# Binder variants against a PadR transcription regulator

The target was the transcription regulator PadR N-terminal domain-containing protein.

Target sequence: MNTDNAKSQMRKGMLEYCVLLLLSRQASYATDIIAQLKEAELIVVEGTLYPLLSRLKKDGLLSYQWQESTQGPPRKYYELTEDGRTALQELNSAWAQLTRTVDLLKQNQV

Starting binder sequence: RDRAARAMRGILPRIADAARANGGSPDDTIEESIDLVADYLEGKLTLATTRRMLRKFLGADFPALAERVVAIALRLN

Predicted starting complex, target first:
């Protein structure tokens, strides 16, 4: 098994969940999402995040409002939709079960 | 959003050029411009707001480009 590839696959599967988690706590700009992920030790570049946000919007899990600025171009201010909160609850349950499985298996290690 | 992306396909290289001239990301500028037009078509933005945002997003040196995007949006509406 290539451990670098395995790490990449695990991060990809978690990124959508992490974005929903962040937006459930507060609406945010994409740059804020990147900063908060970095603070949580998950490094994500704009080229990875923006396509993900676009897909989540298309799926109806988040929405945005345009925010104008006197100092620069308008930016999207993202928030979780009702469907996004429902999806997050399903992911919370799935993650809790996965975490429990992994923890039980780790208990058996020397 | 698909309608906007298809109609704008021919102008995307010029939007990318504007982004590079402004020190921004071509891909992000393209995506944002498509989203502005799509939001206009869905009635979420007025034409005046859409034009104003495009001018800010594409930069002061590209007013003709902003008007070309507005013209595309008007034809689709």
């Amino acid at each position: 098994m290539n451990t670098d590839n395995a790490k990449s696959q695990m991060r990809k599967g978690m990124l959508e969940y992490c974005v929903l988690l962040l937006l459930s706590r507060q609406a945010s700009y994409a740059t804020d999402i990147i900063a908060q992920l970095k603070e949580a030790e998950l490094i994500v570049v704009e080229g990875t995040l923006y396509p993900l946000l676009s897909r989540l919007k298309k799926d109806g899990l988040l929405s945005y409002q345009w925010q104008e600025s006197t100092q620069g171009p308008p930016r999207k201010y993202y928030e979780l939709t009702e469907d996004g909160r429902t999806a997050l609850q399903e992911l919370n349950s799935a993650w809790a079960q996965l975490t429990r499985t992994v923890d039980l298996l780790k208990q058996n290690q020397v | 959003r698909d309608r906007a992306a298809r109609a704008m396909r021919g102008i995307l290289p010029r939007i990318a050029d504007a982004a590079r001239a402004n020190g921004g990301s071509p891909d992000d500028t393209i995506e944002e411009s498509i989203d502005l037009v799509a939001d206009y078509l869905e009635g979420k933005l007025t034409l005046a707001t859409t034009r104003r945002m495009l001018r800010k997003f594409l930069g002061a040196d590209f007013p003709a480009l902003a008007e070309r995007v507005v013209a595309i949006a008007l034809r689709l509406n």

All structures and outcomes here are predictions from a structural model, and none was verified by measurement.

## The polar contacts of binder helices 2 and 3

In step 1, the binder was changed by D39→T and K56→D. What followed for predicted binding was severe impairment relative to the reference, meaning the best design so far, here the starting one. On helix 2, D39 had hydrogen-bonded to target Y64 and W66, and on helix 3, K56 had bonded to the backbone of target S69. The variant could not be placed reliably on the target, and the effects of the two changes could not be separated.

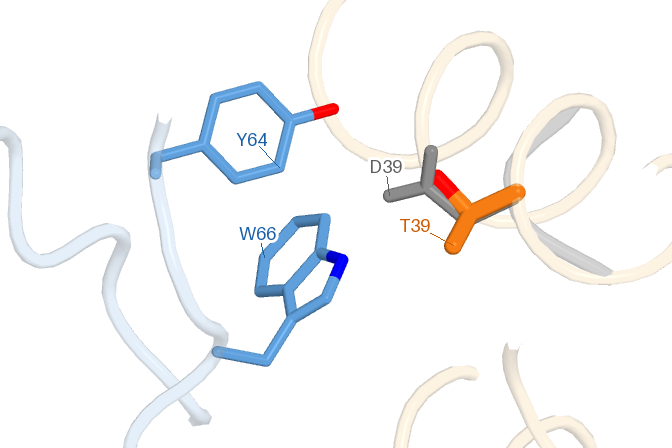
D39→T beside target Y64 and W66, with the variant laid onto the earlier design's pose, the old side chain gray, the new one orange and target residues blue. Dashes in these pictures mark polar contacts in a single prediction; the text follows the consensus of the predictions, so the two can differ.

In step 2, the computed effect of K56→V on binding was strongly unfavorable. Again there was no trustworthy pose. A short, nonpolar valine side chain cannot reproduce the lysine's hydrogen bond to the backbone of target S69, so the position may need length and a polar tip.

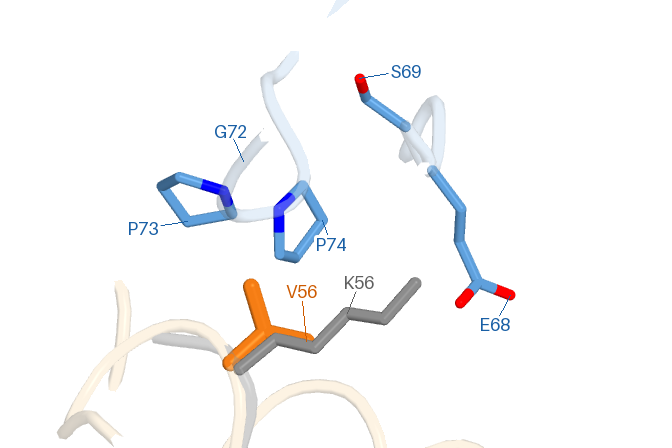
K56→V laid onto the earlier design's pose, with target E68, S69, G72, P73 and P74.

Following E32→D and D35→Y in step 3, predicted affinity was maintained, and the reference stayed as it was. On helix 2, the shorter D32 kept the salt bridge to target K76 and still lay against target W66. Y35 gave up the aspartate's salt bridge to K76, but retained the packing on target Y64, W66 and K76 and added a hydrogen bond to target S54. Gains and losses may have cancelled.

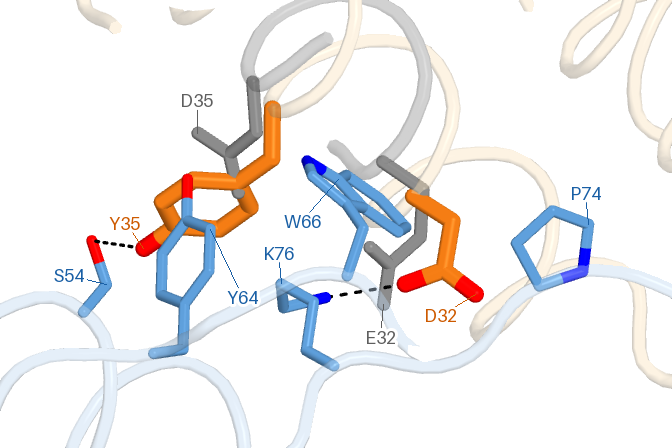
D35→Y and E32→D with target S54, Y64, W66, P74 and K76.

For the R52→N variant of step 4, binding was expected to be weaker than the reference's. R52, on helix 3, had formed a salt bridge with E68 in a target loop. Asparagine has neither the charge nor the reach of arginine, a plausible cause, although the variant's placement was too uncertain to show its contacts.

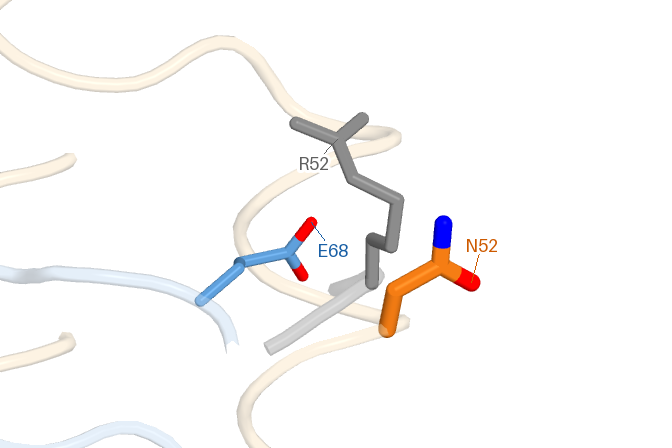
R52→N with target E68.

In step 5, D28→E left modelled binding basically where it was, and it was not adopted. The longer side chain on helix 2 still rested on target Y50 and gained a hydrogen bond to it, but its negative charge remained near that of target E46. Binder K56 also picked up a salt bridge to target E68, without evident benefit.

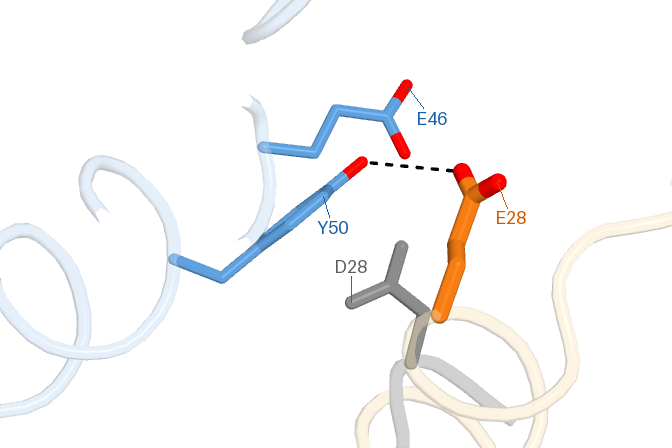
D28→E with target E46 and Y50.

## Around target W66, K76 and the neighbouring loop

Step 6 changed the binder by E32→N. The predicted result was enhanced binding, and this variant became the reference. The glutamate had touched target W66 and formed a salt bridge with target K76; the asparagine kept the W66 contact and met K76 with a hydrogen bond. Binder D35 already paired with that lysine, so a neutral amide may have eased the crowding of negative charges on helix 2 while preserving a polar partner for K76.

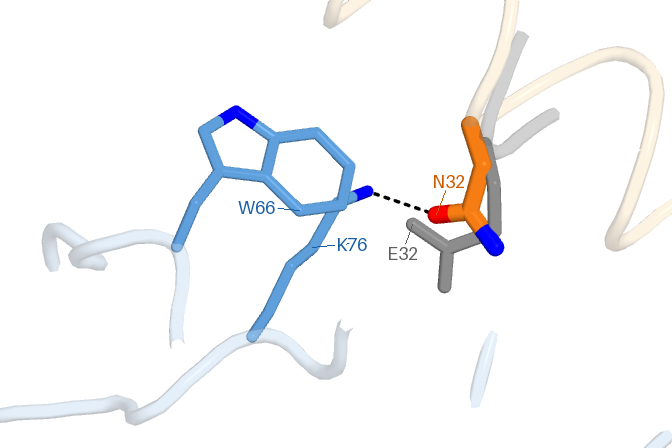
E32→N with target W66 and K76.

The computed effect of G24→R in step 7 was essentially null, so the glycine stayed. This binder loop position had made no lasting contact with the target. Arginine reached target P73, while binder D28 lost its packing against target Y50, perhaps an even trade.

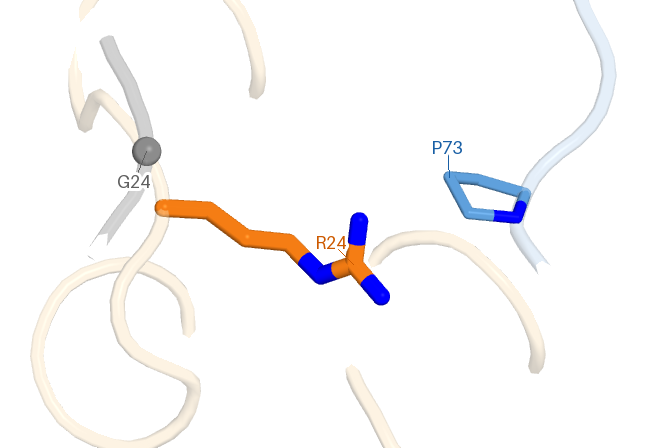
G24→R with target P73.

After D35→F in step 8, predicted affinity decreased sharply against the reference. The aspartate had nestled among target Y64, W66 and K76 and paired with the lysine's charge. Phenylalanine kept only the Y64 contact, and a new hydrogen bond from binder E31 to target S54 did not make up the loss. The tyrosine of step 3 may have been tolerated because of its hydroxyl, though it also had a different neighbour at position 32.

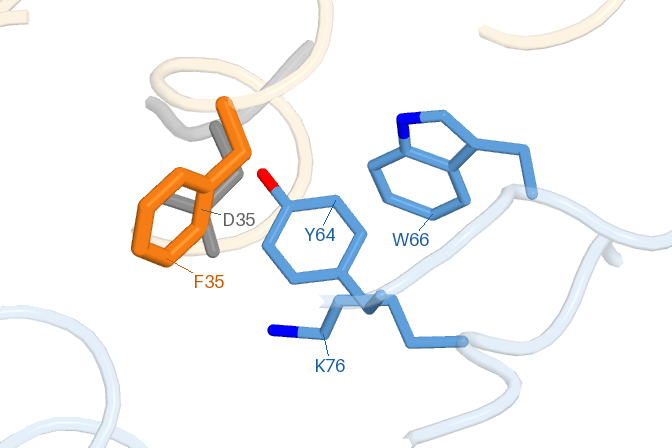
D35→F with target Y64, W66 and K76.

The L36→Q variant of step 9 was expected to bind more weakly than the reference. Both side chains lay against target W66 from helix 2, and binder K56 even gained a salt bridge to target E68. The contacts alone did not explain the decline, but a polar amide is probably a poorer cover for the tryptophan ring than leucine's hydrocarbon.

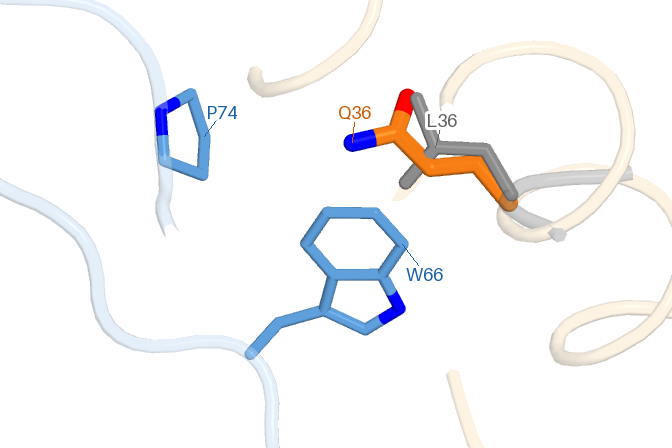
L36→Q with target W66 and P74.

In step 10, D28→F pushed modelled binding neither up nor down, and the reference was retained. Phenylalanine leaned on target Y50, as the aspartate had. Offering that tyrosine an aromatic neighbour in place of a charged one apparently brought no net advantage.

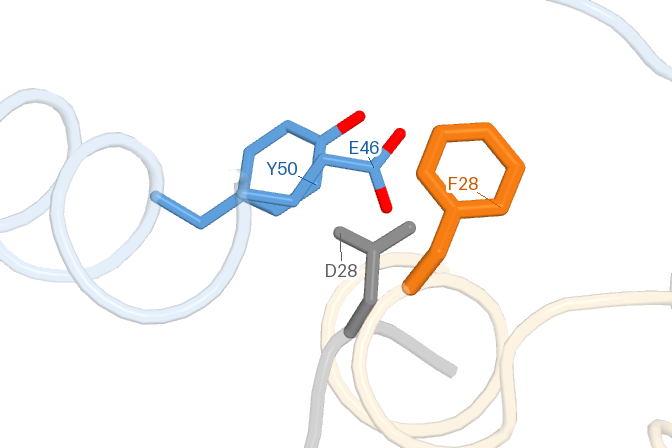
D28→F with target E46 and Y50.

In step 11, the binder received D35→V, and the predicted consequence was impaired binding. Valine stayed in touch with target Y64 and W66 but lost both the packing and the salt bridge with target K76. Binder E31 formed its own bridge to K76 and reached target Y50, without restoring the balance. Together with step 8, this suggested that a purely nonpolar side chain suited position 35 poorly.

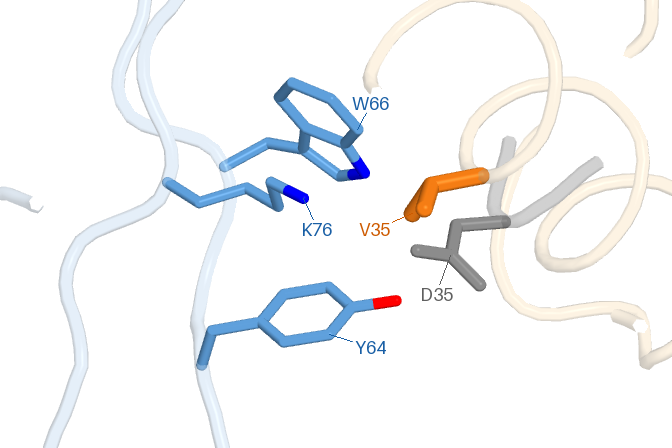
D35→V with target Y64, W66 and K76.

For M53→L in step 12, the computed effect on binding was unfavorable. From helix 3, leucine touched the same target residues as methionine: W66, E68 and P74. The losses lay elsewhere, in the hydrogen bond from binder N32 to target K76 and the contact of binder K56 with target P73. The branched leucine may have fitted less easily than the flexible methionine and shifted its neighbours.

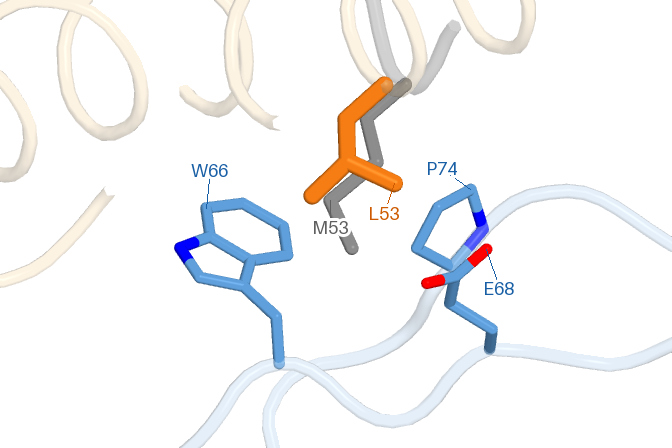
M53→L with target W66, E68 and P74.

## Target Y50 and the proline pair

Following E31→S and F57→V in step 13, predicted affinity increased, and both changes joined N32 in the new reference. On helix 2, E31 had only grazed target S54 and K76, whereas the small serine settled against target Y50 and hydrogen-bonded to K76. On helix 3, F57 had covered target W66, P73 and P74, and valine kept only P74. Binder R1 also gained a hydrogen bond to target S54, and binder D27 came up against target E46 despite their like charges. The smaller side chains may have let the binder sit differently, but neither change was tested alone.

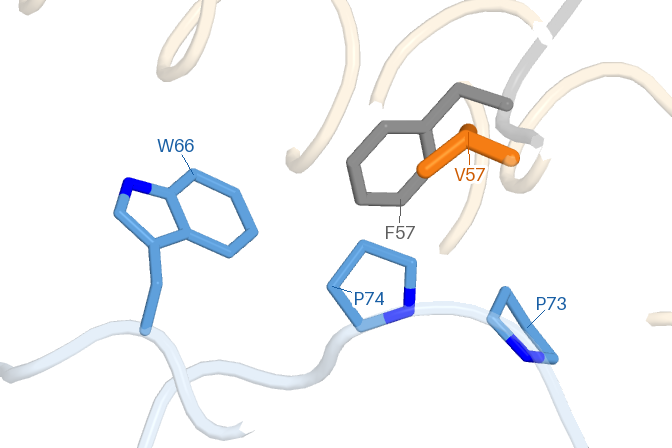
F57→V with target W66, P73 and P74.

With D28→L in step 14, expected binding was on par with the reference's, and the change was not carried forward. In this background D28 both touched target Y50 and hydrogen-bonded to it. Leucine preserved only the packing, and binder D27 ceased to pack against target E46. The hydrogen bond to Y50 therefore seemed dispensable.

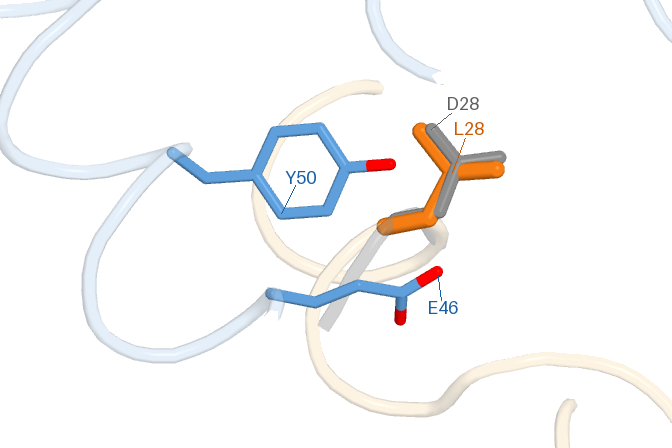
D28→L with target E46 and Y50.

## The target surface from E68 across to Y50

In step 15, L36→Y drove modelled binding steeply downward. Leucine had rested on target W66, and with tyrosine no dependable arrangement of the complex emerged. The larger ring may not have fitted there. Taken with the glutamine of step 9, this pointed to a need for a nonpolar side chain of moderate size.

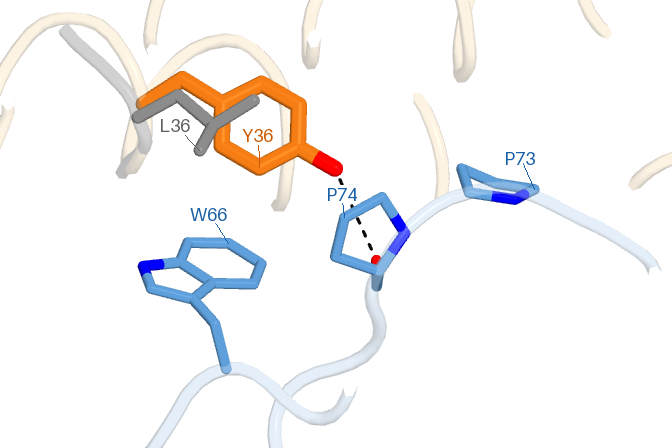
L36→Y with target W66, P73 and P74.

Step 16 altered the binder by R52→Y, and predicted binding suffered. Tyrosine still reached target E68, but with a hydrogen bond in place of the salt bridge, and binder M53 lost its contact with that glutamate. Both neutral replacements at position 52 had fallen short, suggesting that the positive charge mattered.

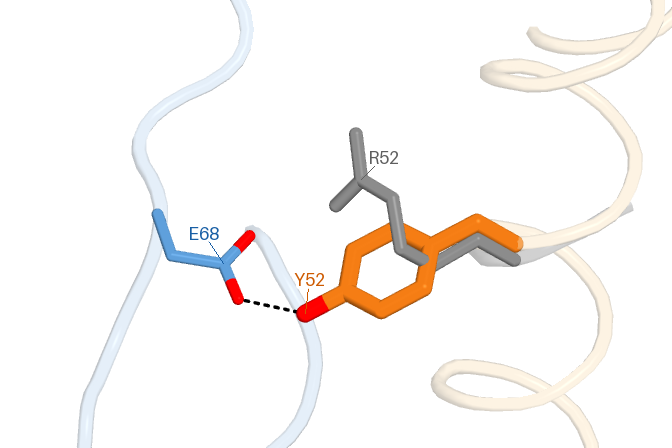
R52→Y with target E68.

The computed effect of D39→W in step 17 was highly unfavorable. Tryptophan spread over target Y64, Q65 and W66 but lacked the aspartate's hydrogen bonds to Y64 and W66. Although binder D35 gained a bond to Y64, binder R1, D2 and S25 lost their polar links to target S54, K58 and E46, respectively. A carboxylate can accept hydrogen bonds from both a tyrosine hydroxyl and a tryptophan NH, and extra bulk was apparently no substitute.

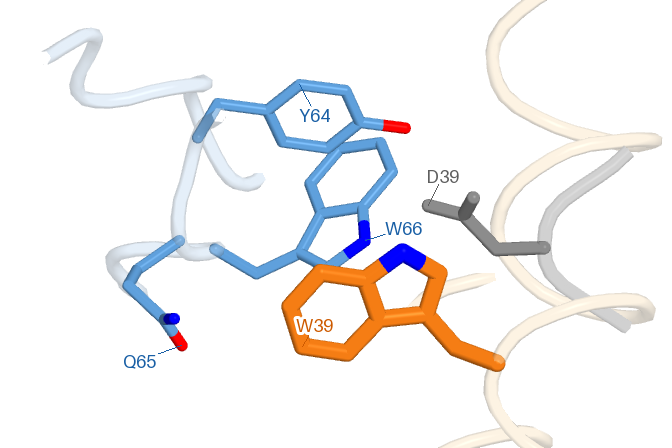
D39→W with target Y64, Q65 and W66.

After D28→E in step 18, predicted affinity rose above the reference's, and the change was kept. Glutamate stayed against target Y50 but lost the aspartate's hydrogen bond to it, so the contacts did not account for the gain. The same change had been neutral in step 5, before the binder carried S31, N32 and V57, which suggested that its value depended on the surrounding residues.

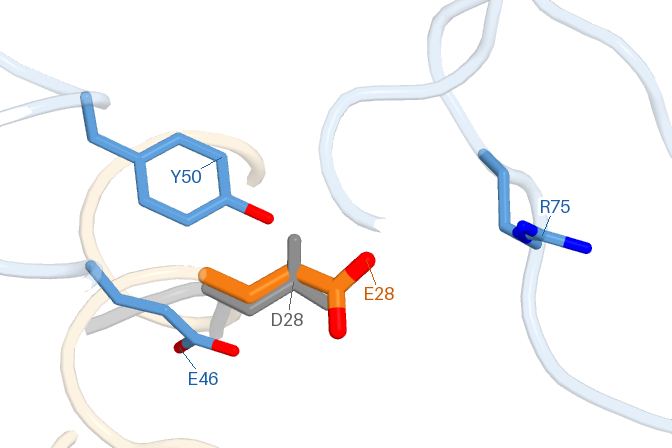
D28→E with target E46, Y50 and R75.

## The whole interface

The best design overall was that of step 18, carrying D28→E, E31→S, E32→N and F57→V. Its predicted binding was far better than the starting binder's, and its interface was modelled with confidence.

Final binder sequence: RDRAARAMRGILPRIADAARANGGSPDETISNSIDLVADYLEGKLTLATTRRMLRKVLGADFPALAERVVAIALRLN

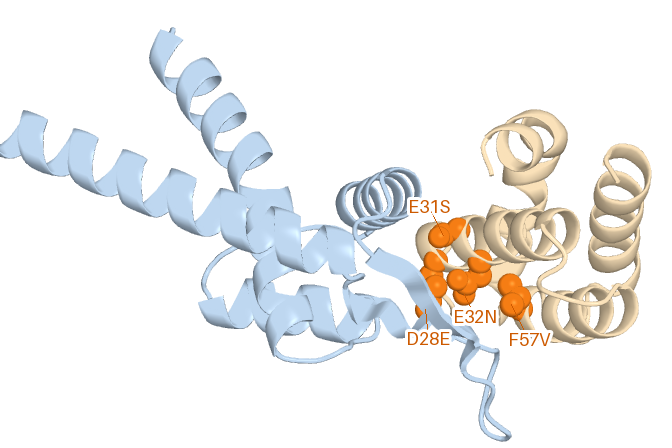
The whole final complex, with the target pale blue, the binder pale orange and the side chains that differ from the start as orange spheres.

The predictions favored a binder whose helix 2 met the target's strand residues Y64, W66 and K76 with compact, mostly polar side chains. That meant aspartate at binder position 39 to hydrogen-bond to the two aromatics, aspartate at 35 to pair with K76, neutral asparagine at 32 beside it, and leucine at 36 against W66. On helix 3, they favored arginine at 52 and lysine at 56 facing target E68, and a flexible methionine at 53 among target W66, E68 and P74.

Serine at binder position 31 and valine at 57 were favored as a pair. Position 28, against target Y50, tolerated acidic, aliphatic and aromatic side chains, with glutamate preferred in the final background. The changes to avoid, by these predictions, were large rings at 36 or 39, a polar amide at 36, purely nonpolar residues at 35, leucine at 53, and loss of the long, positive side chains at 52 and 56.